# Recognition of a Tsi6 domain by a helical minibinder

The binder covers a largely helical surface of a Tsi6 domain-containing protein from Gammaproteobacteria, where aromatic and aliphatic side chains lie among charged ones. All structures and binding effects described here are computed, with no measurement behind them.

Target sequence: MSQEALKLAVCERALLLLQAQPNAFIVPIYTSVEAQLHWLIDYFSGKETDMKRLHTLTFGHYAVRELSPRYGELYAGLNAAFYVAEKTREGVKVDVSLLEDFLATRV

Starting binder, 63 residues: PSKEEIDIAIIIKYAIAMVERYERRVAQAKADGDLEALEDAEEDLRYYKRLLKEFEEKQAELQ

Predicted complex (target, then binder):
């Protein structure tokens, strides 16, 4: 899988994990994180071409500091999406085999 | 590898990236003489180093 296709798939999986959460527990976080994930999906799919938003994403800090590991797959998914975003911002390739394993274990 | 092992490895990769980011911000704040930026960057760096250590310990417990 290409770097861009892998990054897109990771962000799409993170969005699916977010959308599966009960709204009552994370409503304030949900709106902001969902918008940022939609932006990343647009960016990696080629619909959005302006890189400036990569430098202003906040959901990684928020996810790590506001969610606990008990959110399990969501916590991991948001960390994966932000890791992808950070490496893209730096111009550095992501760990392909790790991210492919992440996707393969989540049908 | 198990789902848990993969998730912990991802969190470790994320934490490493954040430690590197905030190490660079500390160095830049020192070079700029910006004490407020330095304090903020050092607080974030401490947080992500703790996160990294926590998840490295969790990874070792699985092995």
């Amino acid at each position: 899988m290409s770097q861009e296709a892998l990054k897109l798939a990771v962000c799409e999986r993170a969005l699916l994990l977010l959308q599966a959460q009960p709204n009552a527990f994370i409503v304030p976080i949900y709106t902001s994180v969902e918008a940022q994930l939609h932006w990343l999906i647009d960016y990696f799919s080629g619909k959005e071409t302006d890189m400036k938003r990569l430098h202003t994403l906040t959901f990684g800090h928020y996810a790590v500091r506001e969610l606990s590991p008990r959110y399990g797959e969501l916590y991991a998914g948001l960390n994966a999406a932000f890791y992808v975003a950070e490496k893209t911002r730096e111009g550095v390739k992501v760990d392909v085999s790790l991210l492919e394993d992440f996707l393969a274990t989540r049908v | 590898p198990s789902k848990e092992e993969i998730d912990i490895a991802i969190i470790i990769k994320y934490a490493i990236a954040m430690v590197e980011r905030y190490e660079r911000r500390v160095a830049q704040a020192k070079a700029d003489g910006d004490l407020e930026a330095l304090e903020d960057a050092e607080e974030d760096l401490r947080y992500y180093k703790r996160l990294l250590k926590e998840f490295e310990e969790k990874q070792a417990e699985l092995q």

The binder's first helix supplies most of the starting contacts, and its second reaches target H61, V64 and R65. Each mutant is made from, and compared with, the parent, meaning the best design so far. Replacements always refer to the binder.

## Mutant 1

I10->E + F55->Y is predicted to bind far worse than the parent and is discarded. Binder I10 lies against target N79, A80, L98 and F102, while binder F55 only grazes the target. The mutant cannot be placed reliably. Burying a carboxylate in a mostly nonpolar patch is a plausible cause, although neither replacement is tested alone.

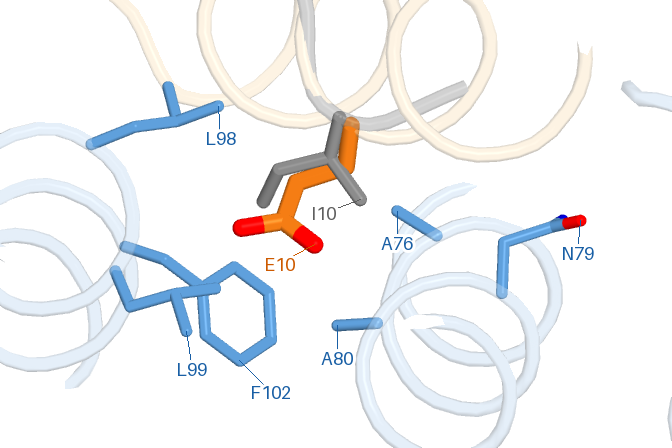
I10->E is overlaid on the parent's pose, with the old side chain gray, the new one orange, and target residues including A80, L98 and F102 blue. Here and below, any dashes link polar atoms that lie close in one sampled model; some don't hold up in repeat predictions, and the text doesn't count them.

## Mutant 2

For A17->K + R21->N, the predicted effect is strongly negative, and the parent stays. In the first helix, A17 sits at the edge of target E86 and K87, and binder R21 forms a salt bridge with that glutamate. No dependable complex emerges. Losing the bridge and bringing two lysines together could both contribute.

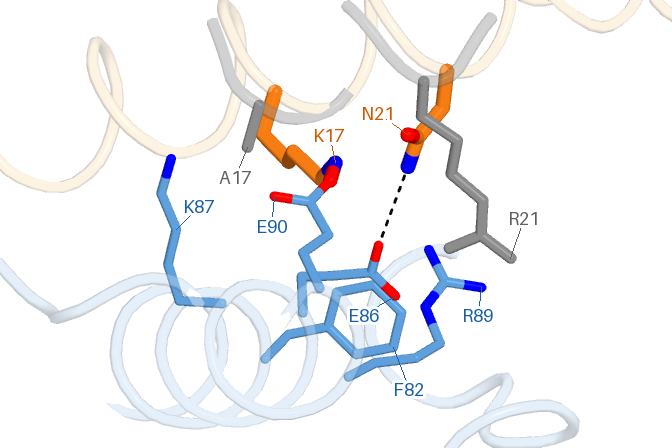
A17->K + R21->N is shown with target E86, K87 and R89.

## Mutant 3

Y14->F is predicted to bind better and becomes the parent. Both rings reach from the first helix to target G60, V64, N79 and F82, but only tyrosine hydrogen-bonds to the G60 backbone. That bond may not repay the cost of stripping water from the hydroxyl.

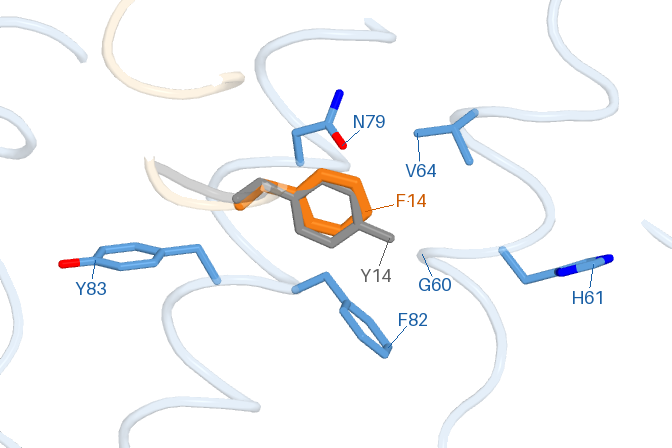
Y14->F is shown among target G60, V64, N79 and F82.

## Mutant 4

K13->Y + Y47->L is predicted to be neutral and is not kept. Binder position 13 still meets target Y83, D95 and L98, with a hydrogen bond replacing the salt bridge to D95. Binder L47 stays against target V64 and R65 but loses the hydrogen bond to the V64 backbone. Neither original polar interaction appears essential.

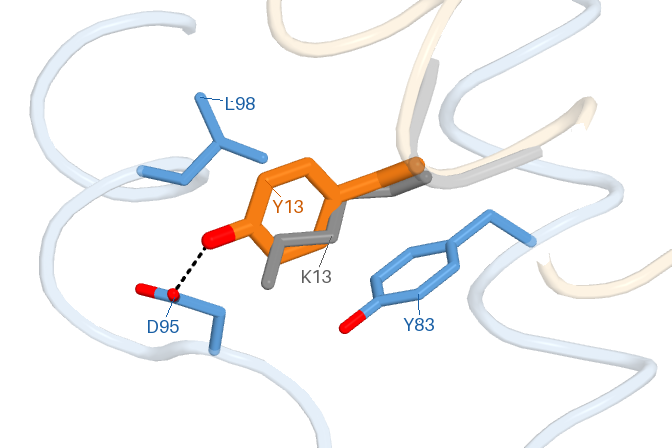
K13->Y appears beside target Y83, D95 and L98.

## Mutant 5

With D7->Y + Y47->D, predicted binding is stronger, and both replacements carry forward. Binder D7 touches target A76 and pairs with R106. Tyrosine gives up that bridge but covers target G72, E73, A76 and F102, hydrogen-bonding to E73, which loses its bridge to binder K3. On the second helix, D47 exchanges packing and a hydrogen bond for a salt bridge to target R65. Either exchange could explain the gain.

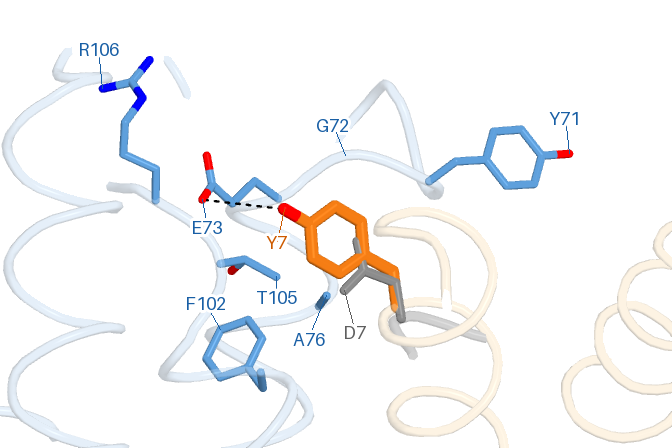
D7->Y is shown with target G72, E73, A76, F102 and R106.

## Mutant 6

A17->L + K58->A is predicted to be highly deleterious and is dropped. Leucine reaches target Y83 and K87, but salt bridges from binder E20 and R24 to target K87 and E86 disappear. Shortening binder K58 also removes its contact with target Y71. Bulk at position 17 may disturb the neighbouring charge pairs.

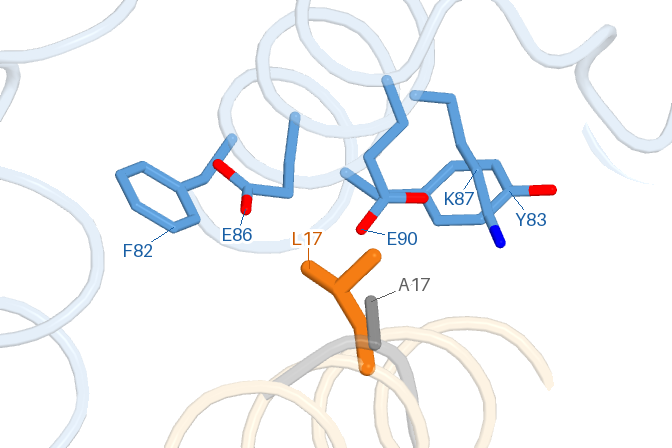
A17->L appears near target Y83, E86 and K87.

## Mutant 7

The predicted effect of I11->N + R25->E is positive, making this mutant the parent. Binder N11 preserves contact with target Y75 and adds a hydrogen bond to N79. Elsewhere, binder I6, I8 and R24 gain contacts. Position 25 has no lasting contact in either form, so the amide pairing is the more direct explanation, though the change in charge may matter.

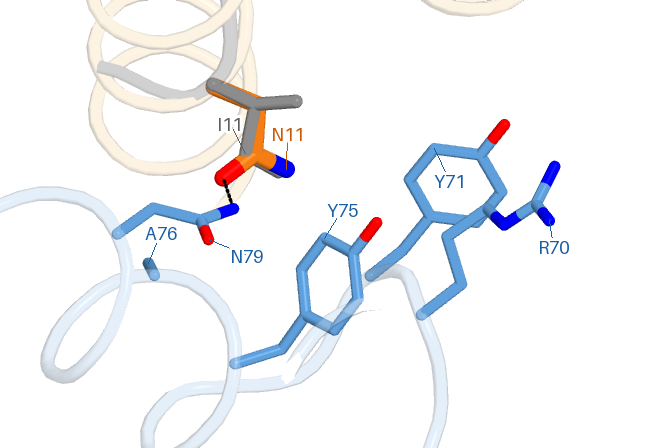
I11->N is shown with target Y71, Y75 and N79.

## Mutant 8

Y7->W leaves predicted binding about the same, so tyrosine stays. Both rings cover target G72, E73, A76 and F102, and the larger indole finds no additional partner.

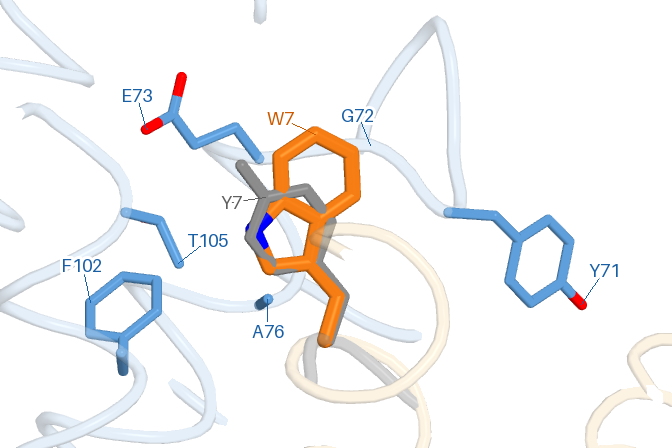
Y7->W appears beside target G72, E73, A76 and F102.

## Mutant 9

M18->K is predicted to bind much worse and is rejected. In the first helix, methionine rests on target F82 and E86, whereas lysine retains only F82. Target E86 also loses its packing with binder R21 and its bridge to R24. A charged tip seems poorly suited to this packed site, even with a glutamate nearby.

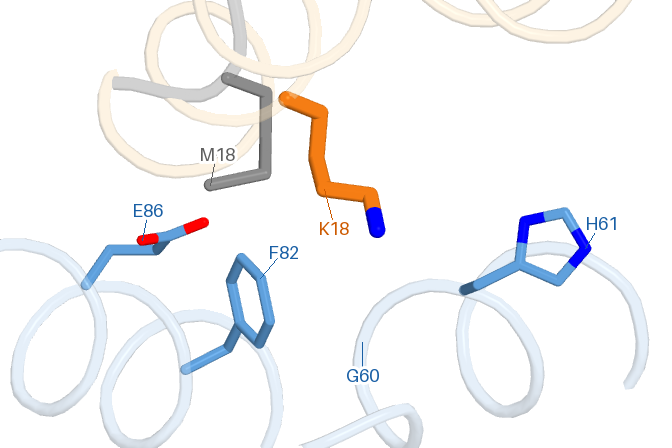
M18->K is shown with target F82 and E86.

## Mutant 10

For Y7->R + K13->M + L51->K, the predicted effect is negligible, and the parent stands. Binder R7 leaves target F102 but forms a salt bridge with E73. Binder M13 gives up the bridge to target D95 and reaches L99, while binder position 51 still touches target V64. Gains and losses may cancel.

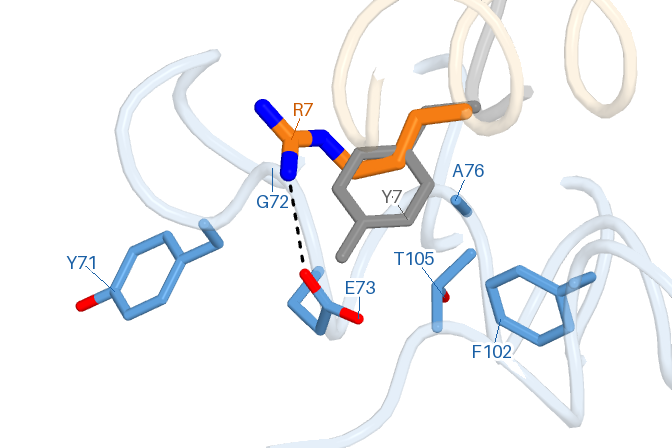
Y7->R appears with target G72, E73, A76 and F102.

## Mutant 11

K13->A + Y22->F + D44->F is predicted to be beneficial, and all three replacements enter the parent. Alanine keeps contact with target Y83 while releasing D95 and L98. Binder F22 settles against target H61, which the tyrosine only brushes, and F44 joins it from a previously unengaged second-helix position. Aromatic packing around the histidine may drive the gain, but the contributions are not separated.

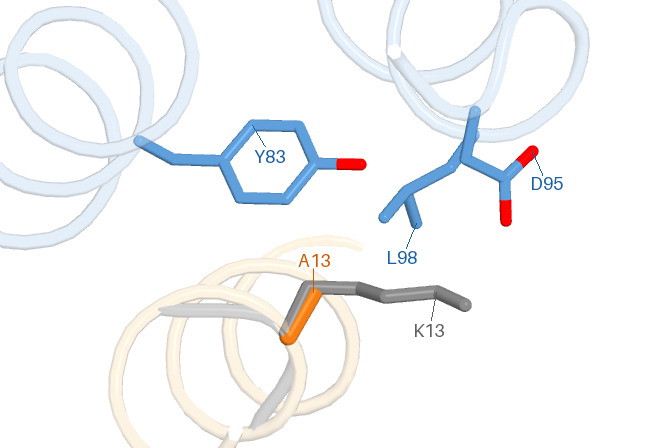
K13->A is shown with target Y83, D95 and L98.

## Mutant 12

F44->Y is predicted to bind about as well as the parent, which is retained. Either ring lies against target H61, and the added hydroxyl makes no new bond to the target.

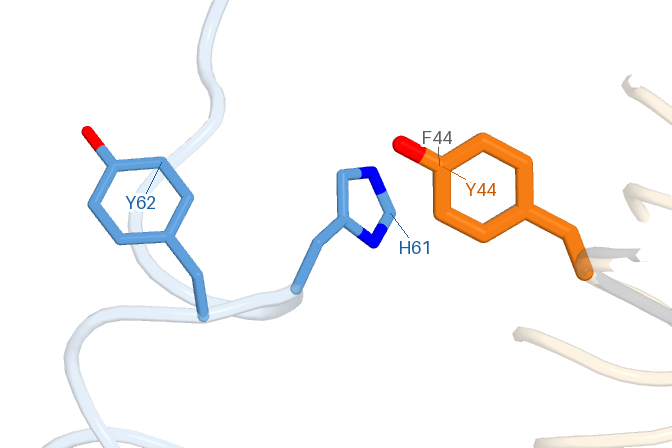
F44->Y appears beside target H61 and Y62.

## Mutant 13

With Y7->W + E54->Q, predicted binding is essentially unchanged, and neither is adopted. Tryptophan again matches tyrosine's contacts. Binder Q54 loses the salt bridge to target R70, and binder I8 and K58 leave target Y71, suggesting that these contacts contribute little.

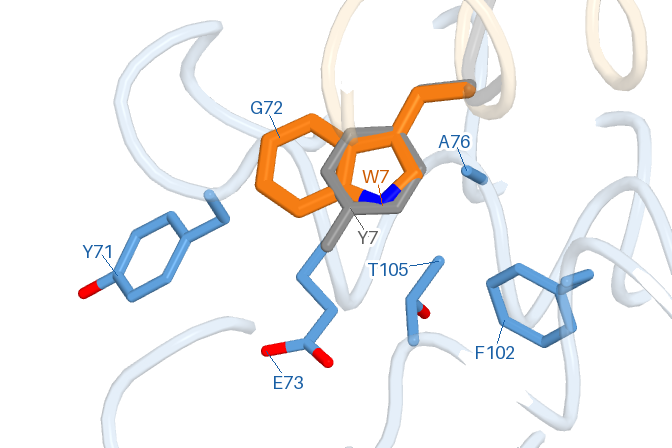
Y7->W is shown with target Y71, E73, A76 and F102.

## Mutant 14

A9->D + E20->P + R21->Q makes predicted binding far weaker, so the parent remains. Binder position 9 still skims target L98, and position 20 loses its faint contact with target K87. Binder Q21 trades the salt bridge to target E86 for hydrogen bonds to E86 and E90. The lost charge may matter, as may proline's tendency to disrupt a helix.

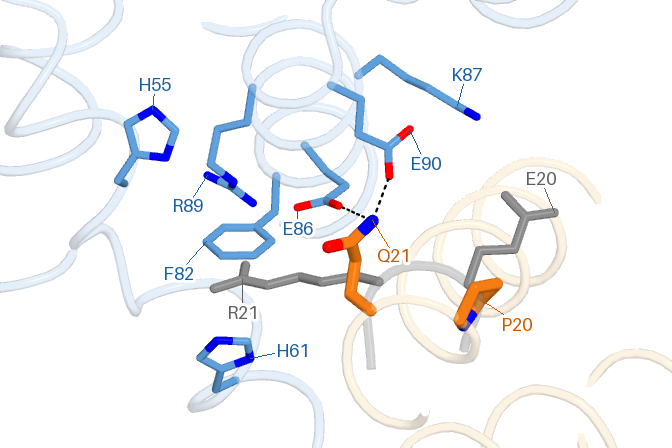
E20->P + R21->Q appears with target E86, K87 and E90.

## Mutant 15

I10->V + E23->T is predicted to be neutral and is set aside. Valine holds target A80, L98 and F102 while losing A76 and N79, and binder position 23 remains unengaged. A smaller nonpolar side chain apparently suffices in this patch.

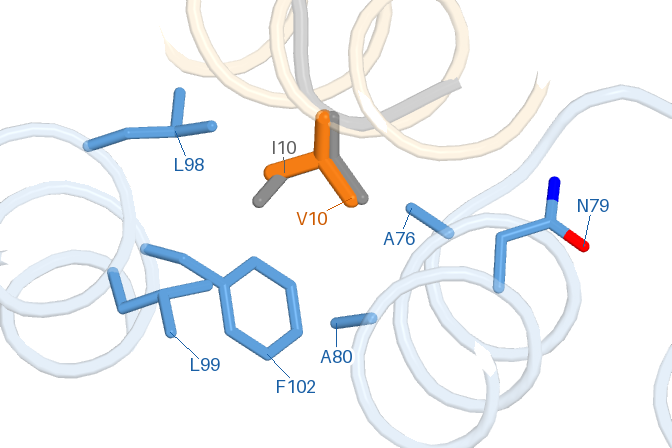
I10->V is shown among target A76, N79, A80, L98 and F102.

## Mutant 16

M18->Y + R24->H is predicted to bind worse and goes no further. Tyrosine keeps target F82 and E86, adds H61 and hydrogen-bonds to the F82 backbone. Histidine, however, forfeits the salt bridges to target E86 and E90. That loss may outweigh the new contacts, or the ring itself may fit poorly.

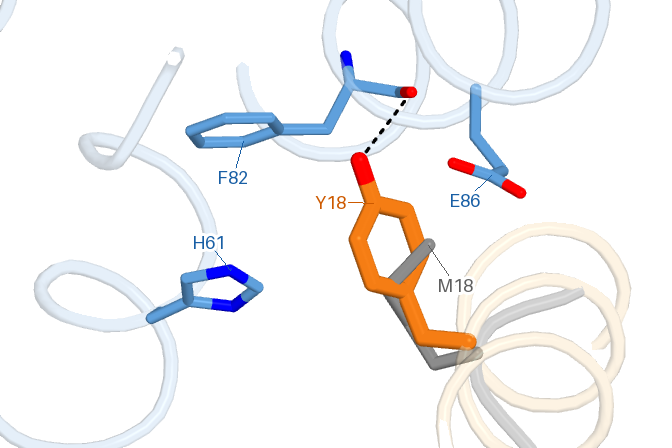
M18->Y appears with target H61, F82 and E86.

## Mutant 17

For K3->V + F14->I + A17->R, the predicted effect is sharply negative, and none is kept. Binder position 3 still touches target T105. Binder I14 exchanges target G60 for Y83, while binder R17 bridges to target E86 but approaches the like-charged K87. Crowding at position 17 would fit the other replacements there, though losing the ring at 14 may also hurt.

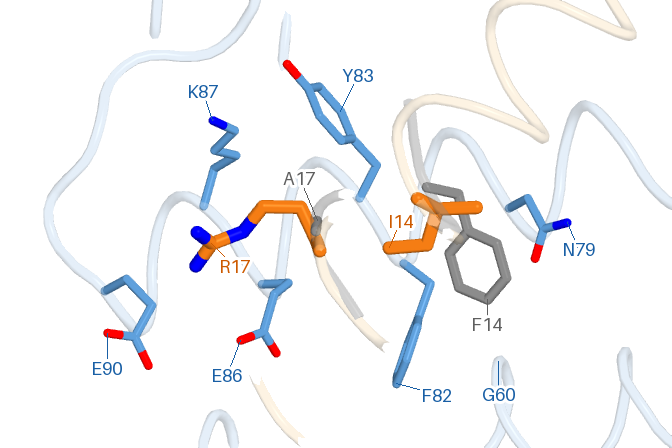
F14->I + A17->R is shown with target G60, F82, Y83, E86 and K87.

## What the target asks of a binder

Mutant 11 is the best design overall and is predicted to bind far better than the start. It carries D7->Y + I11->N + K13->A + Y14->F + Y22->F + R25->E + D44->F + Y47->D.

Final sequence: PSKEEIYIAINIAFAIAMVERFEREVAQAKADGDLEALEDAEEFLRDYKRLLKEFEEKQAELQ

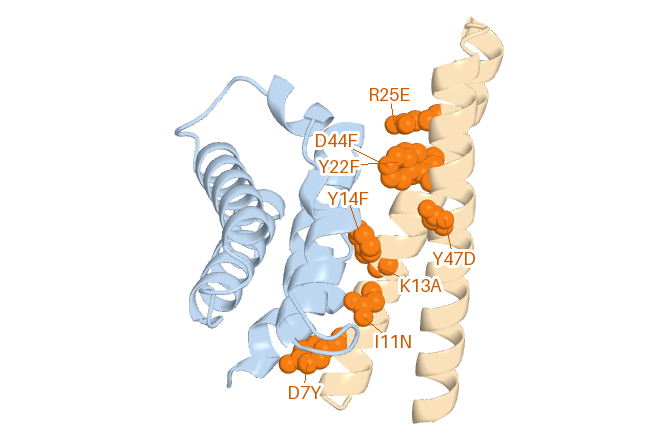
The final complex shows the target in pale blue and the binder in pale orange, with side chains that differ from the start as orange spheres.

The predictions favor a nonpolar strip along the binder's first helix: isoleucine or valine at 10 against target A80, L98 and F102, with phenylalanine at 14 and methionine at 18 against target F82. Around this strip, largely on evidence from combined replacements, they favor a large side chain at binder position 7, an amide at 11 facing target N79, and aromatic rings at 22 and 44 around target H61. Arginines at binder positions 21 and 24 complement target E86 and E90, while position 13 can be as small as alanine.

The predictions argue against lysine at binder position 18 and a ring hydroxyl at 14. Less directly, they caution against charge at 10, proline within the first helix, removing the arginine at 21 or 24, and placing a bulky side chain at 17.